# Shaping a minibinder for a Ruminococcus redox protein

The starting design is a helical minibinder of 90 residues that rests its second and third helices against a mostly helical patch of the target, a C_GCAxxG_C_C family probable redox protein from Ruminococcus. All structures and binding effects here are computed, and none is measured.

Target sequence: MGHAETAGELFSKRYYCSQAVLAAFAEELGMTRDEALRVSACFGGGMCKAEVCGACTGALMVLGLRYGMHTDGDFESQKRADGYAARFLEDFAAENGSYICRELLDCDISCDEGKALARQNGLFSTLCPKLIESAVLLTEKLLRE

Starting binder: GGLLMMVEREVKGDLSEREMWRLFRLIRKLVREVKEKVKRAGKGSKKLKRKLKKIRKAKMKLLRALQNKASEKKVKRKMRRALRLIKKAQ

Here is the predicted structure of the unmutated complex.
């Protein structure tokens, strides 16, 4: 089962975008599903403030697992990982129009009114899955580099 | 500017469901740009506010067409309508 399909199924079970994206890649990168779901949980809803989209923060965590500096003094890895993170966000915004939750949804889901509007307009069930798919495909591309 | 022209060009081609949803997201960005133009214009831009209202209505009709899995032809008509209105507001 592919990463986009796995992330879609997790999201359909009401996991946040961040959890769906990270968990879809986790085990091939040495993190258990349980760890991935736990560490990414608070990045949902645009870090709970309708800021950076959870699909994006989940993808950044994936890229960090692959490319992140984890040895003292390995600043070449840090620089390279920063480059991948910036490129991900630029490409995601080019494809989707933004990487900010409230801009992507055209409402602020950090408050009850915005959340109700997003639900009324069916955004969580239609638009958000497309954002997750976009993030997963971009992440796959960057993991192959 | 360049985003509007790029989206207009892509609407002319054959579009998968995924591509139609992507273009909707880019149209949403274009609507946001018009909304910011209205904010910068302040109280004196009654005409521009009316244009934005029409644009938002067209965007919602496009969203409903996508959610209802309408035909590519119908979705493209909704996209062209929204893009025409956005173009007039620039």
């Amino acid at each position: 089962m592919g990463h986009a399909e796995t992330a879609g199924e997790l999201f359909s079970k009401r996991y946040y975008c961040s959890q769906a994206v990270l968990a879809a890649f986790a085990e091939e990168l040495g993190m258990t599903r349980d760890e991935a779901l736990r560490v990414s949980a608070c990045f949902g809803g645009g870090m709970c403030k309708a800021e950076v989209c959870g699909a994006c923060t989940g993808a950044l965590m994936v890229l960090g697992l692959r490319y992140g500096m984890h040895t003292d003094g390995d600043f070449e890895s840090q620089k390279r990982a920063d480059g991948y993170a910036a490129r991900f966000l630029e490409d995601f915004a080019a494809e989707n129009g933004s990487y900010i939750c409230r801009e992507l949804l055209d409402c602020d889901i950090s408050c009850d009114e915005g959340k109700a509007l997003a639900r009324q307009n069916g955004l969580f069930s239609t638009l958000c899955p497309k954002l997750i798919e976009s993030a997963v495909l971009l992440t796959e591309k960057l993991l192959r580099e | 500017g360049g985003l509007l022209m790029m989206v207009e060009r892509e609407v002319k081609g054959d579009l998968s469901e995924r591509e139609m949803w992507r273009l909707f997201r880019l149209i949403r960005k274009l609507v946001r740009e018009v909304k910011e133009k209205v904010k910068r214009a302040g109280k004196g831009s009654k005409k521009l506010k009316r244009k934005l209202k029409k644009i938002r209505k067209a965007k919602m009709k496009l969203l409903r067409a996508l959610q209802n899995k309408a035909s590519e032809k119908k979705v493209k008509r909704k996209m062209r309508r929204a893009l025409r209105l956005i173009k007039k507001a620039q």

On binder helix 2, W21 lies against target T126, L127 and K130, while R22, R25, R28, K29 and R32 follow the target from E95 to D106. On helix 3, K59 pairs with target D106, and M60, L63 and Q67 meet the stretch from N121 to T126. Each round applies swaps to the current lead, the best binder so far, and compares the two.

## The binder's two contact helices

Round 1. What happens to binding of the target when the binder carries K29Y?

Prediction: Binding probably deteriorates. Tyrosine touches target G97 just as lysine does, but binder R32, a turn along helix 2, loses its hydrogen bond to the backbone of target E103. The stiff ring may disturb that neighbour. The starting design remains the lead.

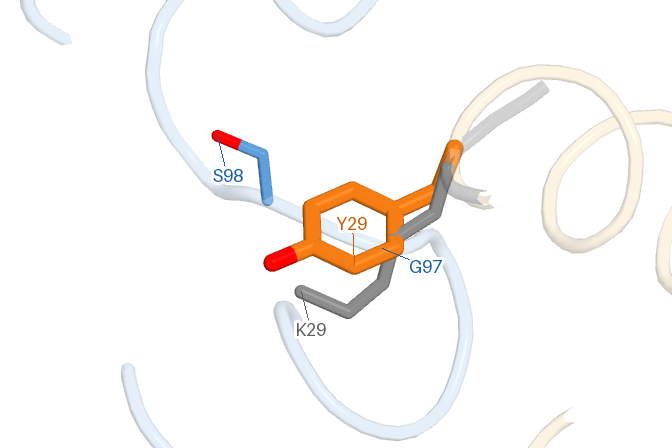
K29Y near target G97 and S98, with the old side chain in gray, the new one in orange and target residues in blue. Each close-up shows one of several predicted models, with close polar atoms joined by dashes; the discussion ignores those that don't recur across predictions.

Round 2. Weaker or stronger: the binder with R25Q, R32H and L63E?

Prediction: Much weaker, and the variant cannot be placed reliably on the target. In the lead, R25 forms a salt bridge with target E95 and a hydrogen bond to N96, R32 bonds to the backbone of target G97 and E103, and L63 leans on target L123. Shortening both arginines and putting a charge beside a leucine could each hurt.

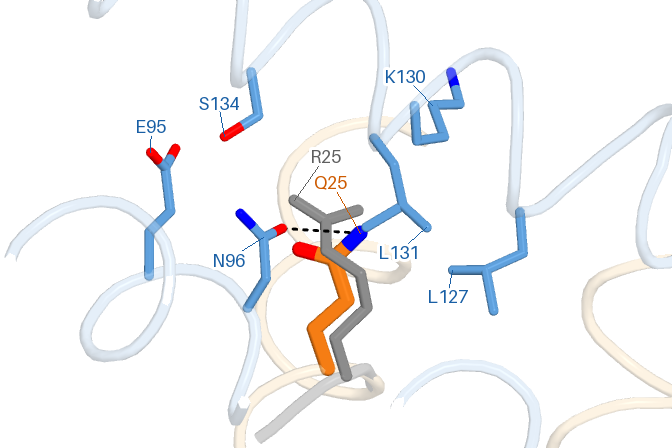
R25Q with target E95, N96, L127, K130, L131 and S134.

Round 3. Rank R56Q against the current lead: which binds the target more strongly?

Prediction: Neither; they look equivalent. On helix 3, arginine and glutamine both just graze target D106, so the charge seems to contribute little here. The swap is set aside.

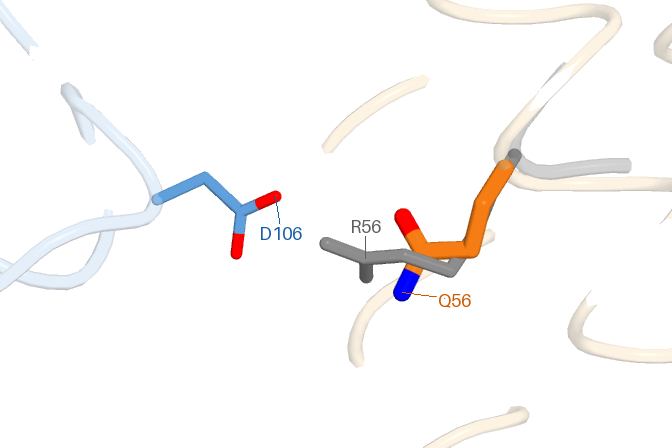
R56Q beside target D106.

Round 4. What happens to binding when the binder carries L26Y, R28K and Q67L?

Prediction: Binding probably deteriorates sharply, with no dependable pose. In the lead, L26 skims target A94 to G97, R28 bonds to the backbone of target L104 and L105, and Q67 bonds to target T126 and the N121 backbone. Leucine cannot make glutamine's side-chain hydrogen bonds, though the other swaps may share the blame.

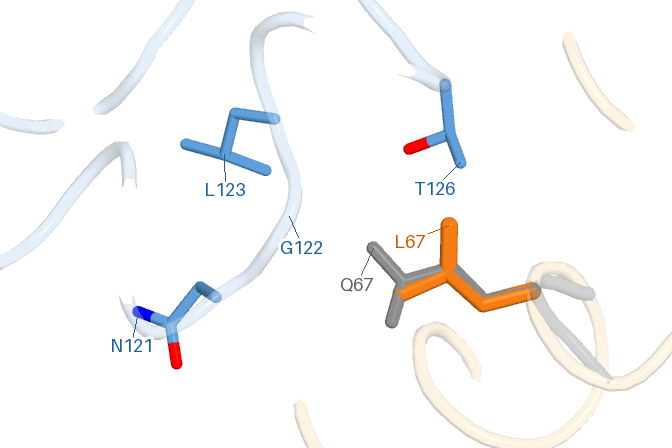
Q67L, superimposed on the lead's pose, with target N121, G122, L123 and T126.

Round 5. Weaker or stronger: the binder with W21S?

Prediction: Much weaker, and its position on the target becomes uncertain. Tryptophan spreads its ring over target T126, L127 and K130, and serine is far too small to cover them. As this swap comes alone, the broad nonpolar contact looks like an anchor.

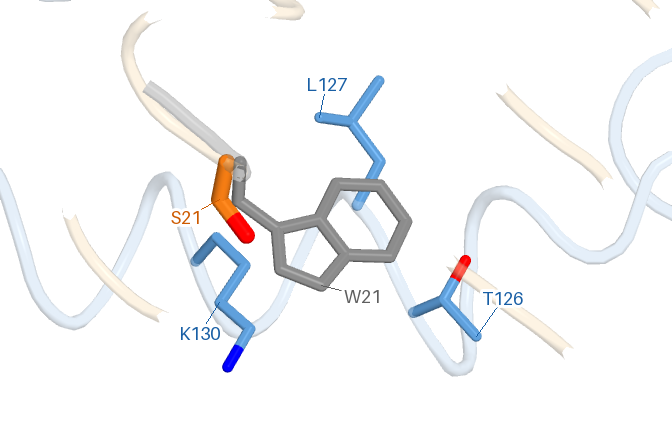
W21S, superimposed on the lead's pose, with target T126, L127 and K130.

## Around target E95 and N96

Round 6. Rank E17D, R25K and L26M against the current lead: which binds more strongly?

Prediction: The lead does. On helix 2, D17 turns a glancing contact with target K130 into a salt bridge, and M26 settles against target N96. K25 keeps arginine's contacts with target N96 and L127 but loses the salt bridge to E95. That loss may outweigh the gains, although the swaps are not tested separately.

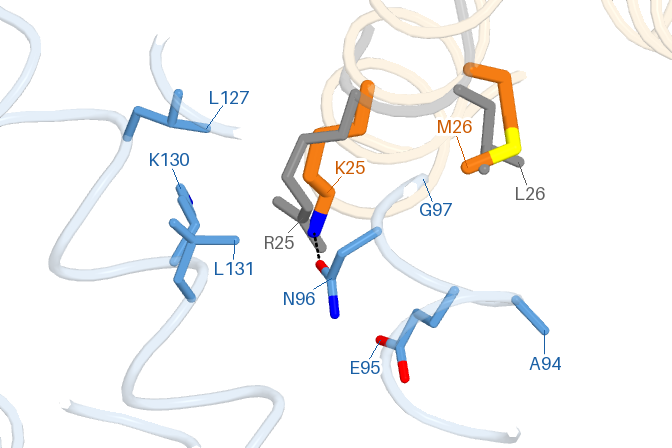
R25K and L26M with target A94 to G97, L127, K130 and L131.

Round 7. What happens to binding when the binder carries R22G, R25I and Q67E?

Prediction: Binding probably falls steeply, and no trustworthy pose emerges. The swaps remove both arginines that meet target E95 and turn the amide facing target N121 into an acid, which cannot donate a hydrogen bond to a backbone carbonyl. Glycine may also loosen helix 2. Any of these could contribute.

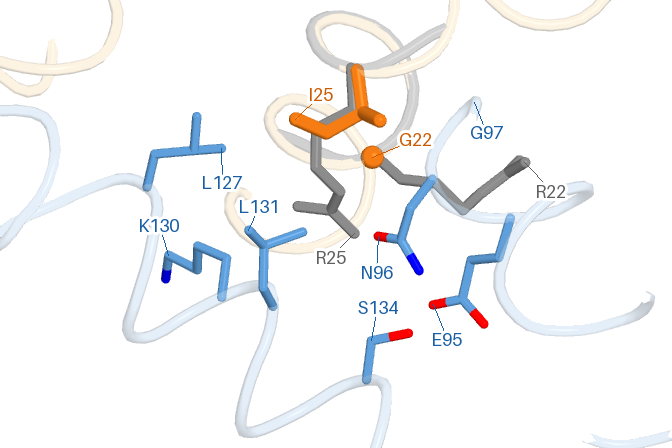
R25I and R22G, superimposed on the lead's pose, with target E95, N96, G97, L127, K130, L131 and S134.

## Target E103 to D106 and N121 to T126

Round 8. Weaker or stronger: the binder with V11A, R28N and R56Q?

Prediction: Much stronger, and all three swaps enter the current lead. N28 keeps the hydrogen bond to the backbone of target L104 but gives up arginine's contacts with L105 and D106. Q56 drifts from D106, and position 11 on helix 1 has no lasting target contact either way.

These changes do not explain the gain. A compact amide may let helix 2 sit more snugly, and R56Q alone is neutral in round 3, but nothing isolates R28N.

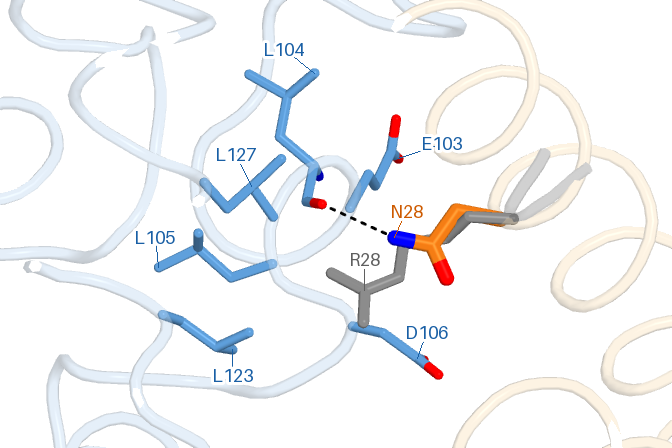
R28N with target E103 to D106, L123 and L127.

Round 9. Rank R64K against the current lead: which binds more strongly?

Prediction: Neither; they appear evenly matched. Arginine on helix 3 only brushes target N121, and lysine keeps the charge while losing that faint contact. The lead is unchanged.

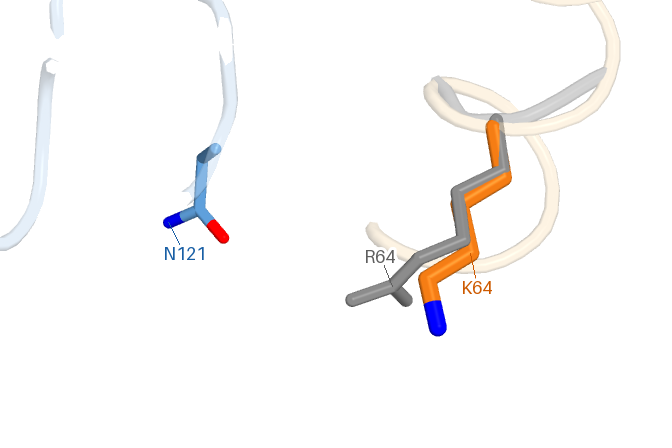
R64K near target N121.

Round 10. What happens to binding when the binder carries L26F, L63W and Q67S?

Prediction: Binding probably deteriorates greatly, and the complex cannot be modelled with confidence. Phenylalanine adds bulk near target A94 to G97, tryptophan may crowd target L123, and serine may be too short for glutamine's bonds to target N121 and T126. Their separate effects are unknown.

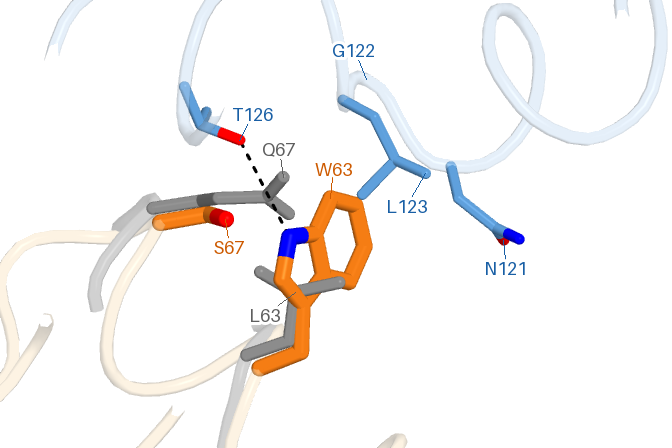
L63W and Q67S with target N121, G122, L123 and T126.

Round 11. Weaker or stronger: the binder with F24M, R32K and K59L?

Prediction: Much weaker, with no convincing placement. In the current lead, F24 rests on target L127, R32 adds a salt bridge with target E103 to its backbone bonds, and K59 pairs with target D106. Methionine lacks the flat ring, lysine lacks arginine's forked tip, and leucine has no charge, so all three are suspects.

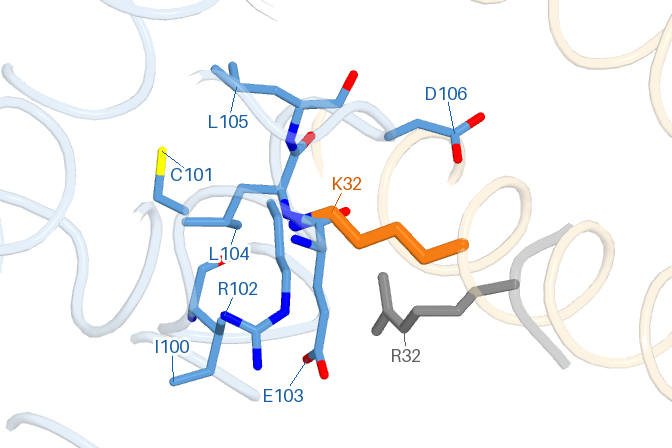
R32K, superimposed on the lead's pose, with target I100 to D106.

## Binder helices 3 and 4 and their surroundings

Round 12. Rank M79I against the current lead: which binds more strongly?

Prediction: Neither; they look alike. This helix 4 position makes no persistent target contact with either nonpolar side chain, and the swap is not kept.

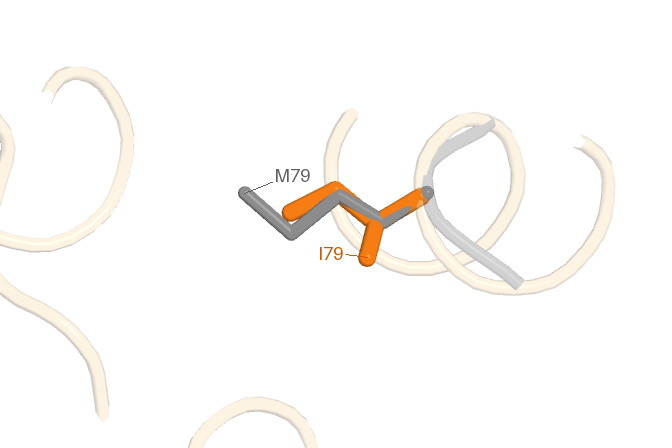
M79I, with no target residue close enough to draw.

Round 13. What happens to binding when the binder carries L63N?

Prediction: Binding probably drops a long way. Asparagine trades leucine's contact with target L123 for a hydrogen bond to the target N121 backbone. Binder Q67 gains contact with target G122, but M60 leaves target N121 and R25 loses its salt bridge to target E95. The leucine pair seems to steady the wider interface in a way the new bond cannot.

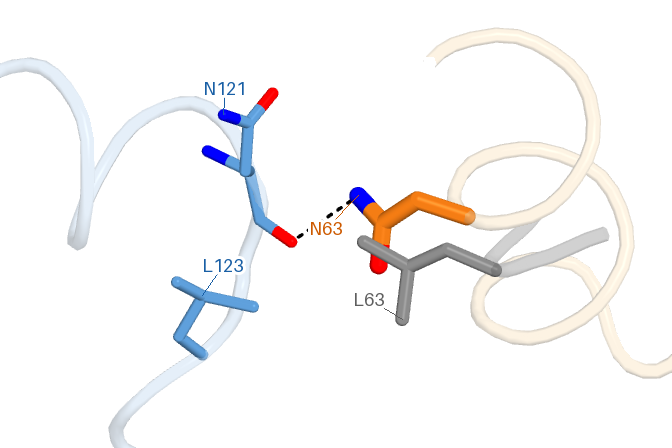
L63N with target N121 and L123.

Round 14. Weaker or stronger: the binder with K12E, N28Q and G42K?

Prediction: Neither, so the lead stays. Glutamine keeps asparagine's hydrogen bond to the backbone of target L104, suggesting that either amide suits position 28. Position 12 on helix 1 and position 42 in a loop have no regular target contact before or after.

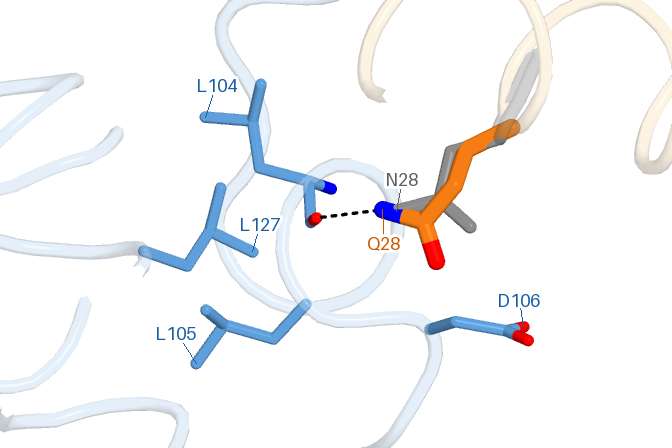
N28Q with target L104, L105, D106 and L127.

## From target A94 to D106 and L127

Round 15. Rank R22Y, F24I and K29R against the current lead: which binds more strongly?

Prediction: The lead, by a wide margin; the variant finds no reliable pose. The original helix 2 residues touch target E95, L127 and G97, respectively. Losing the positive charge near E95 or the ring on L127 could matter, as could the larger tip at position 29.

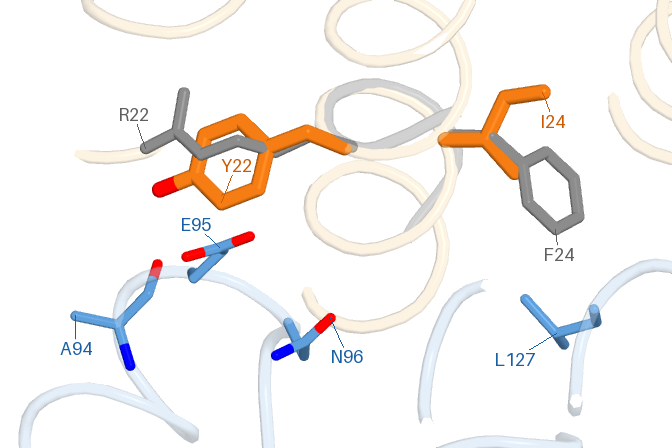
R22Y and F24I, superimposed on the lead's pose, with target A94, E95, N96 and L127.

Round 16. What happens to binding when the binder carries I55A?

Prediction: Binding probably improves, and the swap joins the current lead. Neither side chain at this helix 3 position stays in touch with the target. Yet binder N28 gains a hydrogen bond to the backbone of target E103, and Q56 gains one to target D106. The small, helix-friendly alanine may let both helices settle into a better fit.

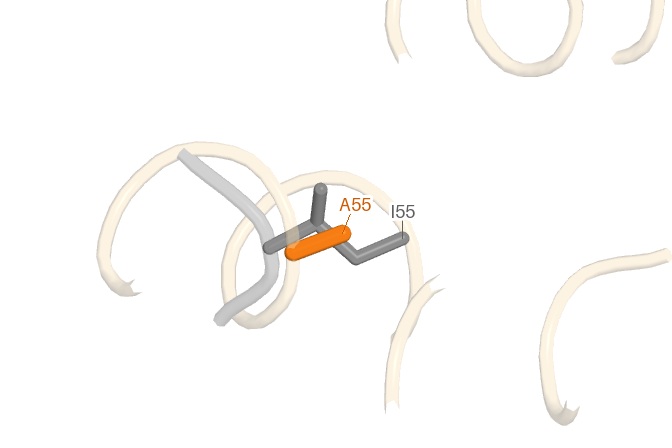
I55A, with no target residue close enough to draw.

Round 17. Weaker or stronger: the binder with L26K, Q56R and L66I?

Prediction: Weaker, so the swaps are dropped. R56 replaces glutamine's hydrogen bond to target D106 with a salt bridge, but binder K35 loses its own bridge to D106, and F24 leaves target L127. K26 only grazes target A94 and E95, and position 66 stays out of steady contact. The new arginine may compete with K35, though no swap is isolated.

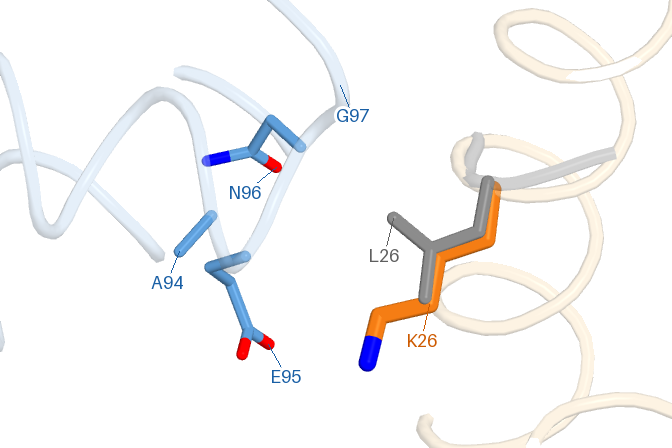
L26K with target A94, E95, N96 and G97.

## What the target wants from a binder

The best design is the lead from round 16, carrying V11A, R28N, I55A and R56Q. It has a confidently modelled interface and is predicted to bind far more strongly than the start.

Final binder: GGLLMMVEREAKGDLSEREMWRLFRLINKLVREVKEKVKRAGKGSKKLKRKLKKAQKAKMKLLRALQNKASEKKVKRKMRRALRLIKKAQ

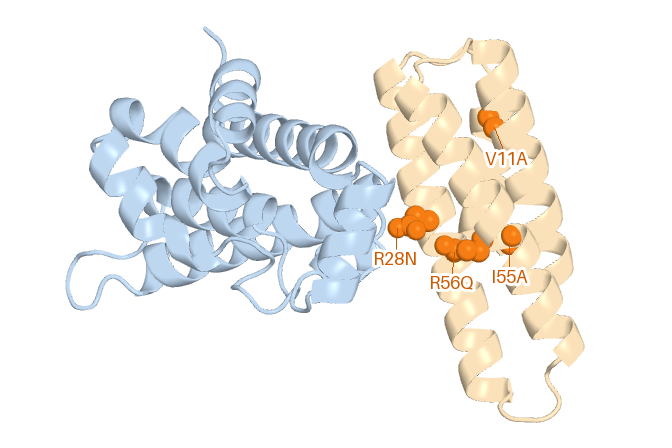
The final complex, with the target in pale blue, the binder in pale orange and side chains that differ from the start as orange spheres.

The predictions favor a nonpolar centre: a large aromatic at binder position 21 over target T126, L127 and K130, and leucine at 63 against target L123. Single swaps support both. F24 on target L127 and M60 on target N121 extend this surface, with less direct evidence.

Around it, they favor positive side chains facing the target's acids: R22 and R25 at E95, R32 at E103, K35 and K59 at D106, and R18 at E133. Amides supply hydrogen bonds, with asparagine or glutamine at 28 for the target backbone around L104, Q56 for target D106 and Q67 for target N121 and T126. These preferences rest on modelled contacts and, where tested, mostly on combined swaps. Behind the interface, alanine is favored over isoleucine at 55.

The predictions argue against a small residue at 21, a polar one at 63 and tyrosine at 29, and suggest caution in replacing R25, R32 or Q67. A new salt bridge or hydrogen bond is no assurance of better predicted binding when established contacts are lost along with it.